Substitutions in a minibinder against fungal peptidyl-tRNA hydrolase

Target sequence: MQLDLDLAGYSALAAISLSIGFIAARLLNERSFTKPANDGIYSVTEDCKLVLVVRMDLKMGPGKIAAQCSHATLGCYRAMRSRNPVLLNHWERTGQTKVALRCPNEDELIALQKEAQRLNICVQTIRDAGRTQITAGSRTVLGILGPTRLVNQVTGMLRLL

Starting binder sequence: SPINFLAMMEALRGMASPAHYREFRRFLRQARRQGLISEEDYRQALRNARIVHERRRAGEDDDDEEAEEEADEAAARLRRLMFAIRAAQ

Backbone model:
Amino acid sequence: MQLDLDLAGYSALAAISLSIGFIAARLLNERSFTKPANDGIYSVTEDCKLVLVVRMDLKMGPGKIAAQCSHATLGCYRAMRSRNPVLLNHWERTGQTKVALRCPNEDELIALQKEAQRLNICVQTIRDAGRTQITAGSRTVLGILGPTRLVNQVTGMLRLL
Amino acid sequence: SPINFLAMMEALRGMASPAHYREFRRFLRQARRQGLISEEDYRQALRNARIVHERRRAGEDDDDEEAEEEADEAAARLRRLMFAIRAAQ
């Protein structure tokens, strides 16, 4: 009895260890094969980040900011999934880096949006649904997802939220 | 020769530093000389750059929320000007 239980325990540990190794190898292979059918995509995949630019003049409370930033994150994720899934997977695998920045007013938010569009970077504008006294459809948060090099050209001088 | 947008951005990011403040003003003078900004925009940019430099040099030891908001607005105006300069060249 005791020998059989010890042997079963050894077998289970070996199976778990082999399963972890196979899963890790398959995940590494899928990253390789998924990202590039060939070399070009992975060799040019840069460090990426998501920037969330929050309008300060609206005086949104912390809970509202969190919800609007969550909307921006999901919006950027869905848009990038269609647009450049290899880059999206890279950002996701490397920690989904997110930075929240402040922006003083709507004119600046629009200027940042236009610059992101000019650089062809994924950008999503979140509008308030109108539950507050603020005009319905007000721009609240701008989400920008892409290579850190390009995102920094748009937002690199902004202060942290 | 075109104004180096990335170097100008780095100068603005480091505006607390006297060296970056001098560098940023050098870029503004160059933009004026090349006709990329008006004399009025140049003078306004110099005022905004001073506001940003002085506030960021003071650091967080000065807990003045109104001064922080003023510096954020000034930095935003400088950034919009930089985008306009880039577009004009």

All structures and effects here are computed rather than measured, with each outcome drawn from a comparison of predicted interfaces.

Step 1. L to A at position 12, in the binder's first helix, is computed to be favorable. Both side chains rest against the target's M157, while in the new model binder R56 gains a hydrogen bond to that residue's backbone. A smaller side chain may let the binder settle closer. This design becomes the reference for comparison.

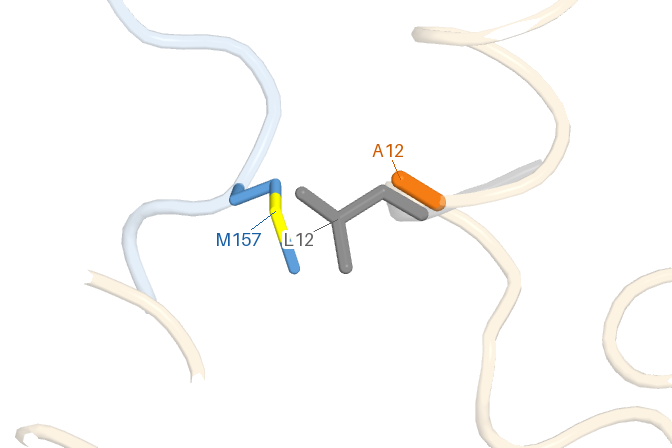
L to A at position 12 beside target M157, with the old binder laid onto the new pose (old side chain gray, new one orange, target residues blue). Only one of the repeated predictions is pictured each time, with dashes for its possible hydrogen bonds; the description keeps to bonds found in a majority of the models.

Step 2. R to L at position 86, in the fourth helix, is inferior by the score. Arginine forms a salt bridge with target E115 and a hydrogen bond with Q153, despite the like charge of R118 nearby. Leucine can make neither bond, which may be why the variant has no reliable placement. R86 stays.

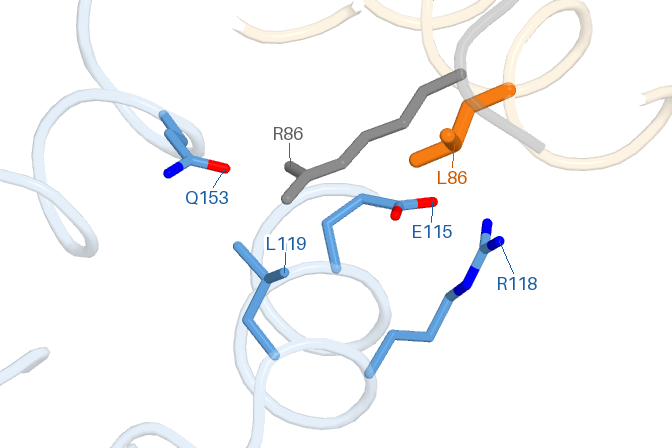
R to L at position 86, with target E115, R118, L119 and Q153.

Step 3. R to V at position 79, also in the fourth helix, leaves the score about level. Arginine pairs with target E108 and touches L112. Valine instead meets the target's M157, as do binder V52 and A75, so nonpolar contact seems to offset the lost salt bridge. The reference keeps R79.

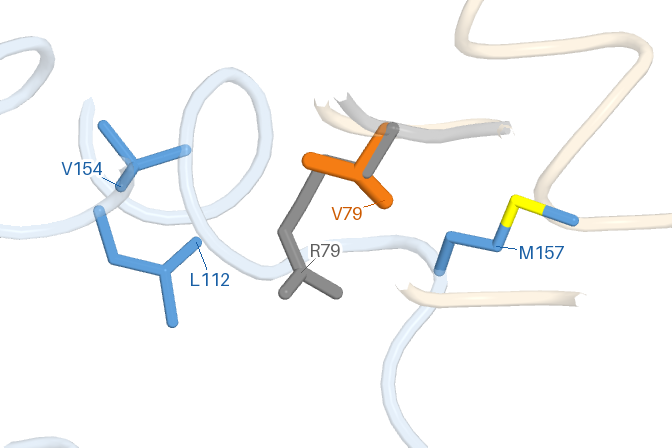
R to V at position 79 near target L112, V154 and M157, with the old binder laid onto the new pose.

Step 4. A to E at position 12, together with L to Y at position 78, is expected to hurt greatly. Both original residues lie against the target's M157, and the variant cannot be placed with confidence. A charge and a bulky ring could each disrupt this greasy contact, but their effects cannot be separated. Neither is kept.

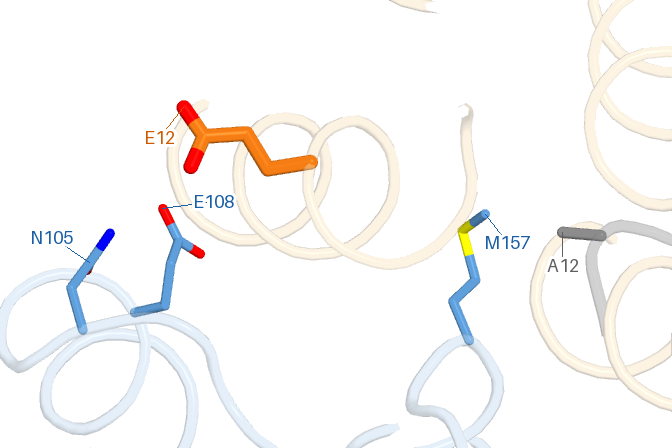
A to E at position 12, laid onto the earlier pose, with target N105, E108 and M157.

Step 5. Q to N at position 34, D to E at position 72 and F to E at position 83 are jointly computed to be very unfavorable, and are dropped. In the reference, Q34 has no lasting target contact, D72 pairs with target R159, and F83 leans on target E115 and V154. The new pose is uncertain. Putting an acid beside E115 is a plausible cause, though lengthening the side chain at 72 could also matter.

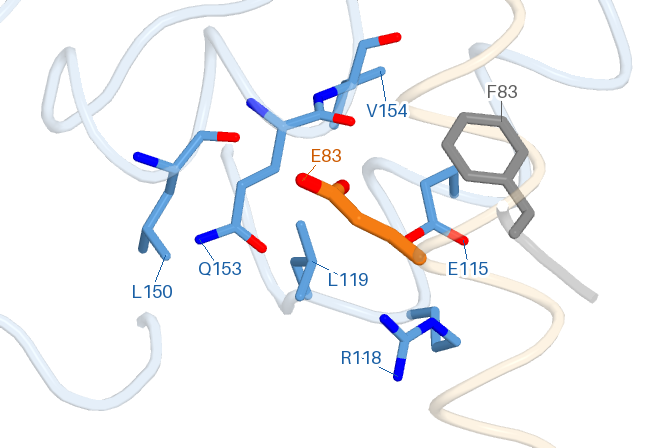
F to E at position 83, laid onto the earlier pose, with target E115, R118, L119, L150, Q153 and V154.

Step 6. R to Y at position 33 is computed to be roughly neutral. Neither side chain on this part of the second helix holds a contact with the target, which fits the indifference. The reference is unchanged.

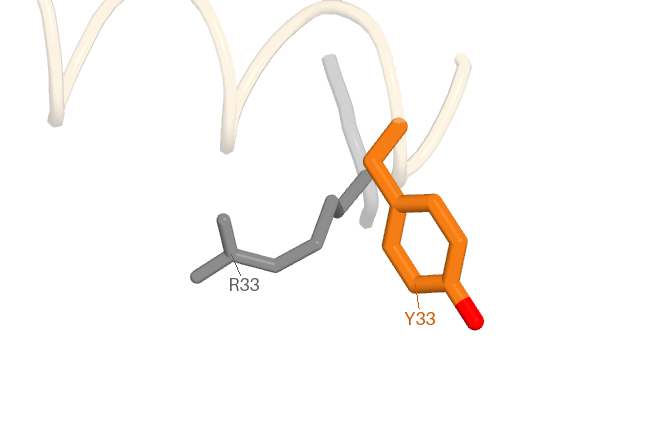
R to Y at position 33, with no target residue close enough to be drawn.

Step 7. F to H at position 83 is expected to hurt. Histidine is still a ring, but smaller and more polar, and it probably replaces phenylalanine's contact with target E115 and V154 poorly. The model finds no dependable pose, and F83 is retained.

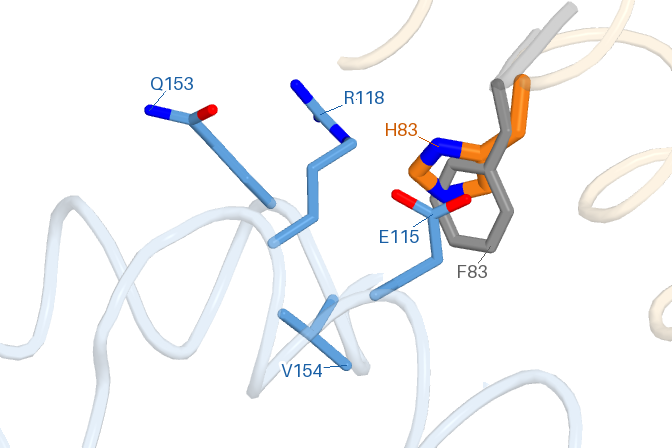
F to H at position 83, with target E115, R118, Q153 and V154.

Step 8. With R to D at position 86, the design is inferior by the score and is set aside. Its pose is unresolved. Aspartate might in principle pair with target R118, but it is short and would repel E115. As with leucine, the loss of arginine's reach and bonding is a likely explanation.

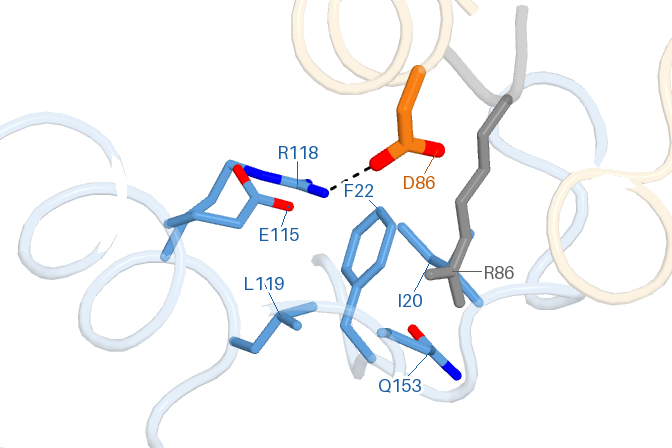
R to D at position 86, with target I20, F22, E115, R118, L119 and Q153.

Step 9. F to W at position 83 is superior by the score. Tryptophan keeps the contacts with target E115 and V154, extends to A111 and L112, and hydrogen-bonds to the backbone of Q153. Given the result with histidine, the site appears to reward a broad nonpolar ring, with the ring NH a useful addition. W83 enters the reference.

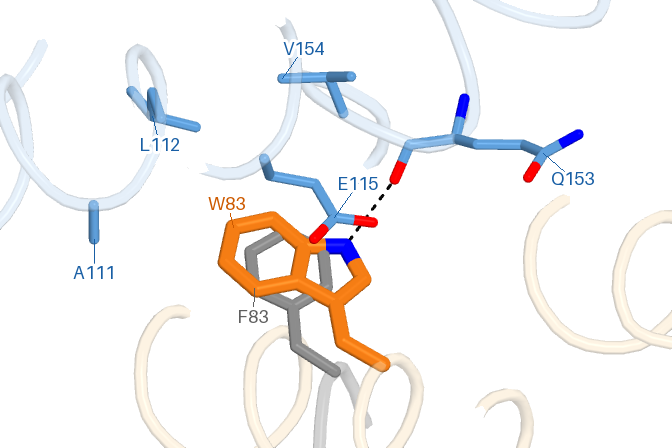
F to W at position 83, with target A111, L112, E115, Q153 and V154.

Step 10. Combining R to V at position 79 with R to K at position 86 is computed to be unfavorable. V79 again trades target E108 and L112 for M157. K86 keeps the hydrogen bond to Q153 and stays near the like-charged R118, but loses the salt bridge to E115. Valine alone was neutral in an earlier reference, so suspicion falls on lysine, without proof. Both arginines remain.

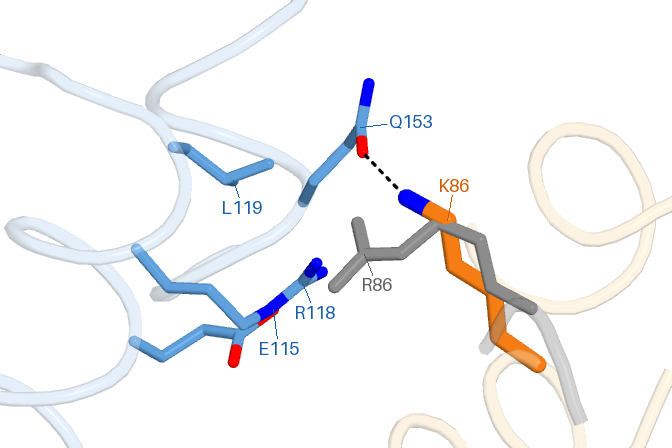
R to K at position 86, with target E115, R118, L119 and Q153.

Step 11. A to L at position 12 is far inferior by the score. Leucine still touches the target's M157, but neighboring contacts shift: binder L6 leaves Q153, and binder R13 leaves N152 while gaining a hydrogen bond to the G156 backbone. These shifts alone hardly explain so large a loss, though it agrees with step 1 in suggesting limited room here. A12 stays.

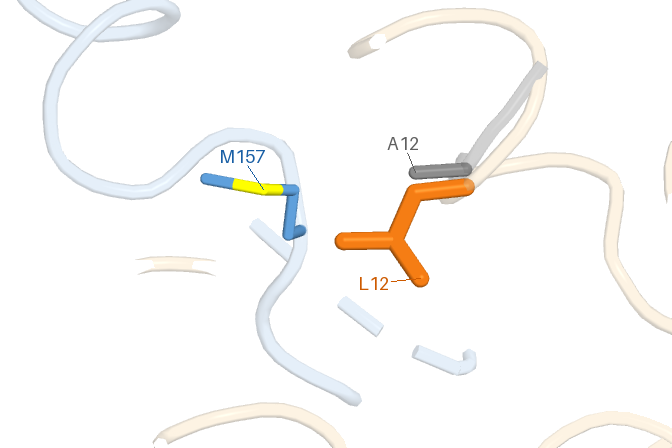
A to L at position 12 beside target M157, with the old binder laid onto the new pose.

Step 12. L to E at position 6, along with G to A at position 59, is expected to help. Leucine touches target R149 and Q153, whereas glutamate forms a salt bridge with R149, a natural match of charges. Position 59 makes no steady target contact, but alanine could stabilize the binder's third helix, so either substitution may contribute. Both are carried forward.

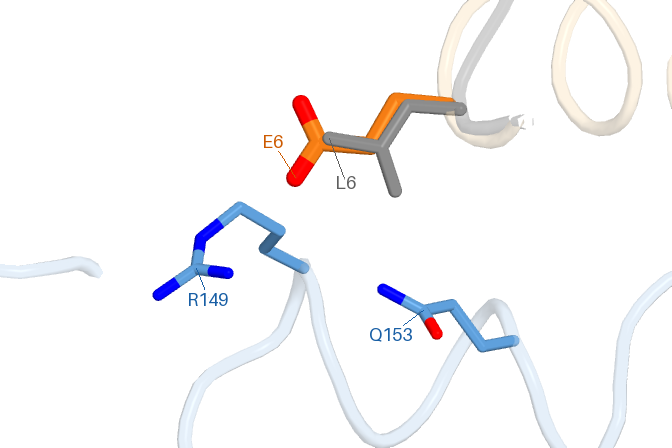
L to E at position 6, with target R149 and Q153.

Step 13. M to N at position 9, N to L at position 48 and D to E at position 61 give a design that is superior by the score. M9 lies on target Q153 and G156, while N9 hydrogen-bonds to the N152 backbone and touches G156 and M157. Binder R13 gains contacts along target G156, M157 and L158, although binder E6 loses R149. Positions 48 and 61 do not engage the target, making N9 the likeliest contributor, but it is not tested alone. All three join the reference.

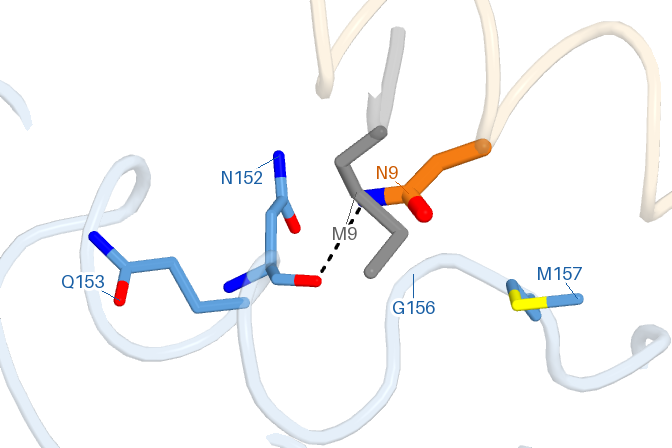
M to N at position 9, with target N152, Q153, G156 and M157.

Step 14. N to Y at position 9 is computed to be favorable. Tyrosine gives up the backbone hydrogen bond but lies across target N152, G156 and M157. Binder E6 now bonds to N152, and binder F24 reaches M157. Glycine has no side chain, so G156 plausibly offers a flat bed for a ring of this size. Y9 is adopted.

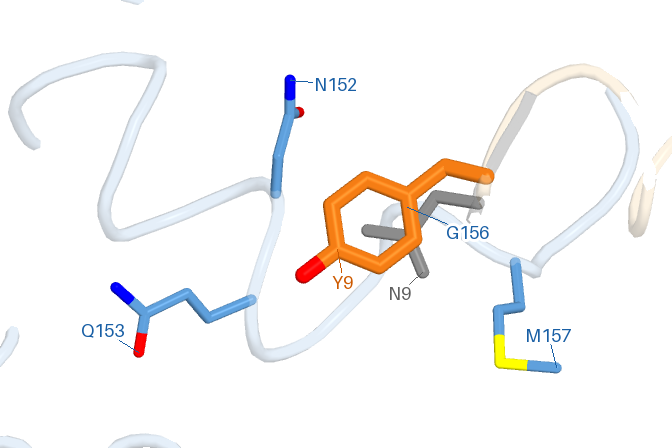
N to Y at position 9, with target N152, Q153, G156 and M157.

Step 15. R to N at position 13 is expected to hurt badly. Arginine hydrogen-bonds to the target's G156 backbone and stretches along M157, L158 and R159. Asparagine manages only a bond to the M157 backbone, and binder Y9 shifts from N152 and M157 toward Q153. The long side chain seems to hold the first helix in place on this loop, and the reference keeps it.

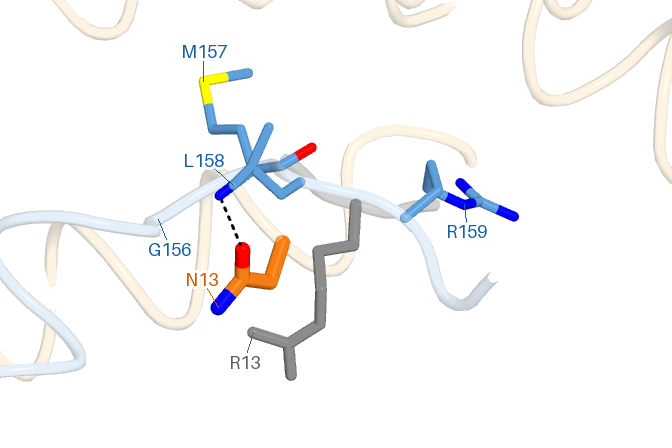
R to N at position 13, with target G156, M157, L158 and R159.

Step 16. Y to W at position 9 is computed to be strongly unfavorable. Tryptophan still covers target G156 and M157, but touches Q153 in place of N152. Binder E6 loses its bond to N152, and binder R13 its hold on G156 and M157. The larger ring probably unseats its neighbors, so Y9 is retained.

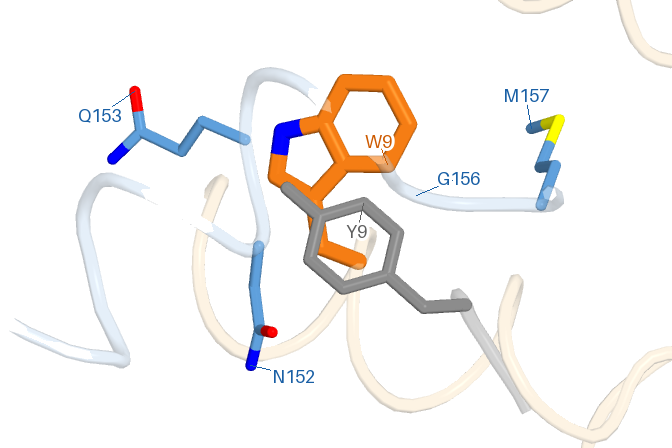
Y to W at position 9, with target N152, Q153, G156 and M157.

The best design is the one from step 14, far superior to the start by the score and with a confidently predicted interface. It carries E6, Y9, A12, L48, A59, E61 and W83.

Final binder sequence: SPINFEAMYEAARGMASPAHYREFRRFLRQARRQGLISEEDYRQALRLARIVHERRRAAEEDDDEEAEEEADEAAARLRRLMWAIRAAQ

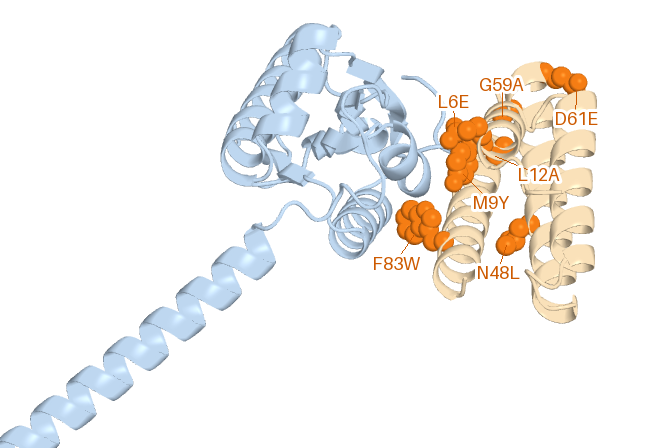
The final complex, with the target pale blue, the binder pale orange and the side chains that differ from the start as orange spheres.

The predictions favor a binder that surrounds the target's M157 with nonpolar surface, supplied here by Y9, A12, F24, L78 and M82. Along that loop, they prefer a small residue at binder position 12, tyrosine at 9 and the long arginine at 13. On the target's helical patch of A111, L112, E115 and V154, they favor tryptophan at 83, which also bonds to the backbone.

Matching charges complete the modelled interface: binder E68 and D72 pair with target R159, and binder R79 and R80 with target E108, although R79 can give way to valine with little change. Arginine is the preferred residue at 86, even though in the final model it touches Q153 without the E115 salt bridge.

The predictions disfavor leucine at 12, tryptophan at 9, asparagine at 13, histidine at 83, and leucine or aspartate at 86. Glutamate at 12 or 83 and lysine at 86 are also suspect, but were tried only alongside other substitutions.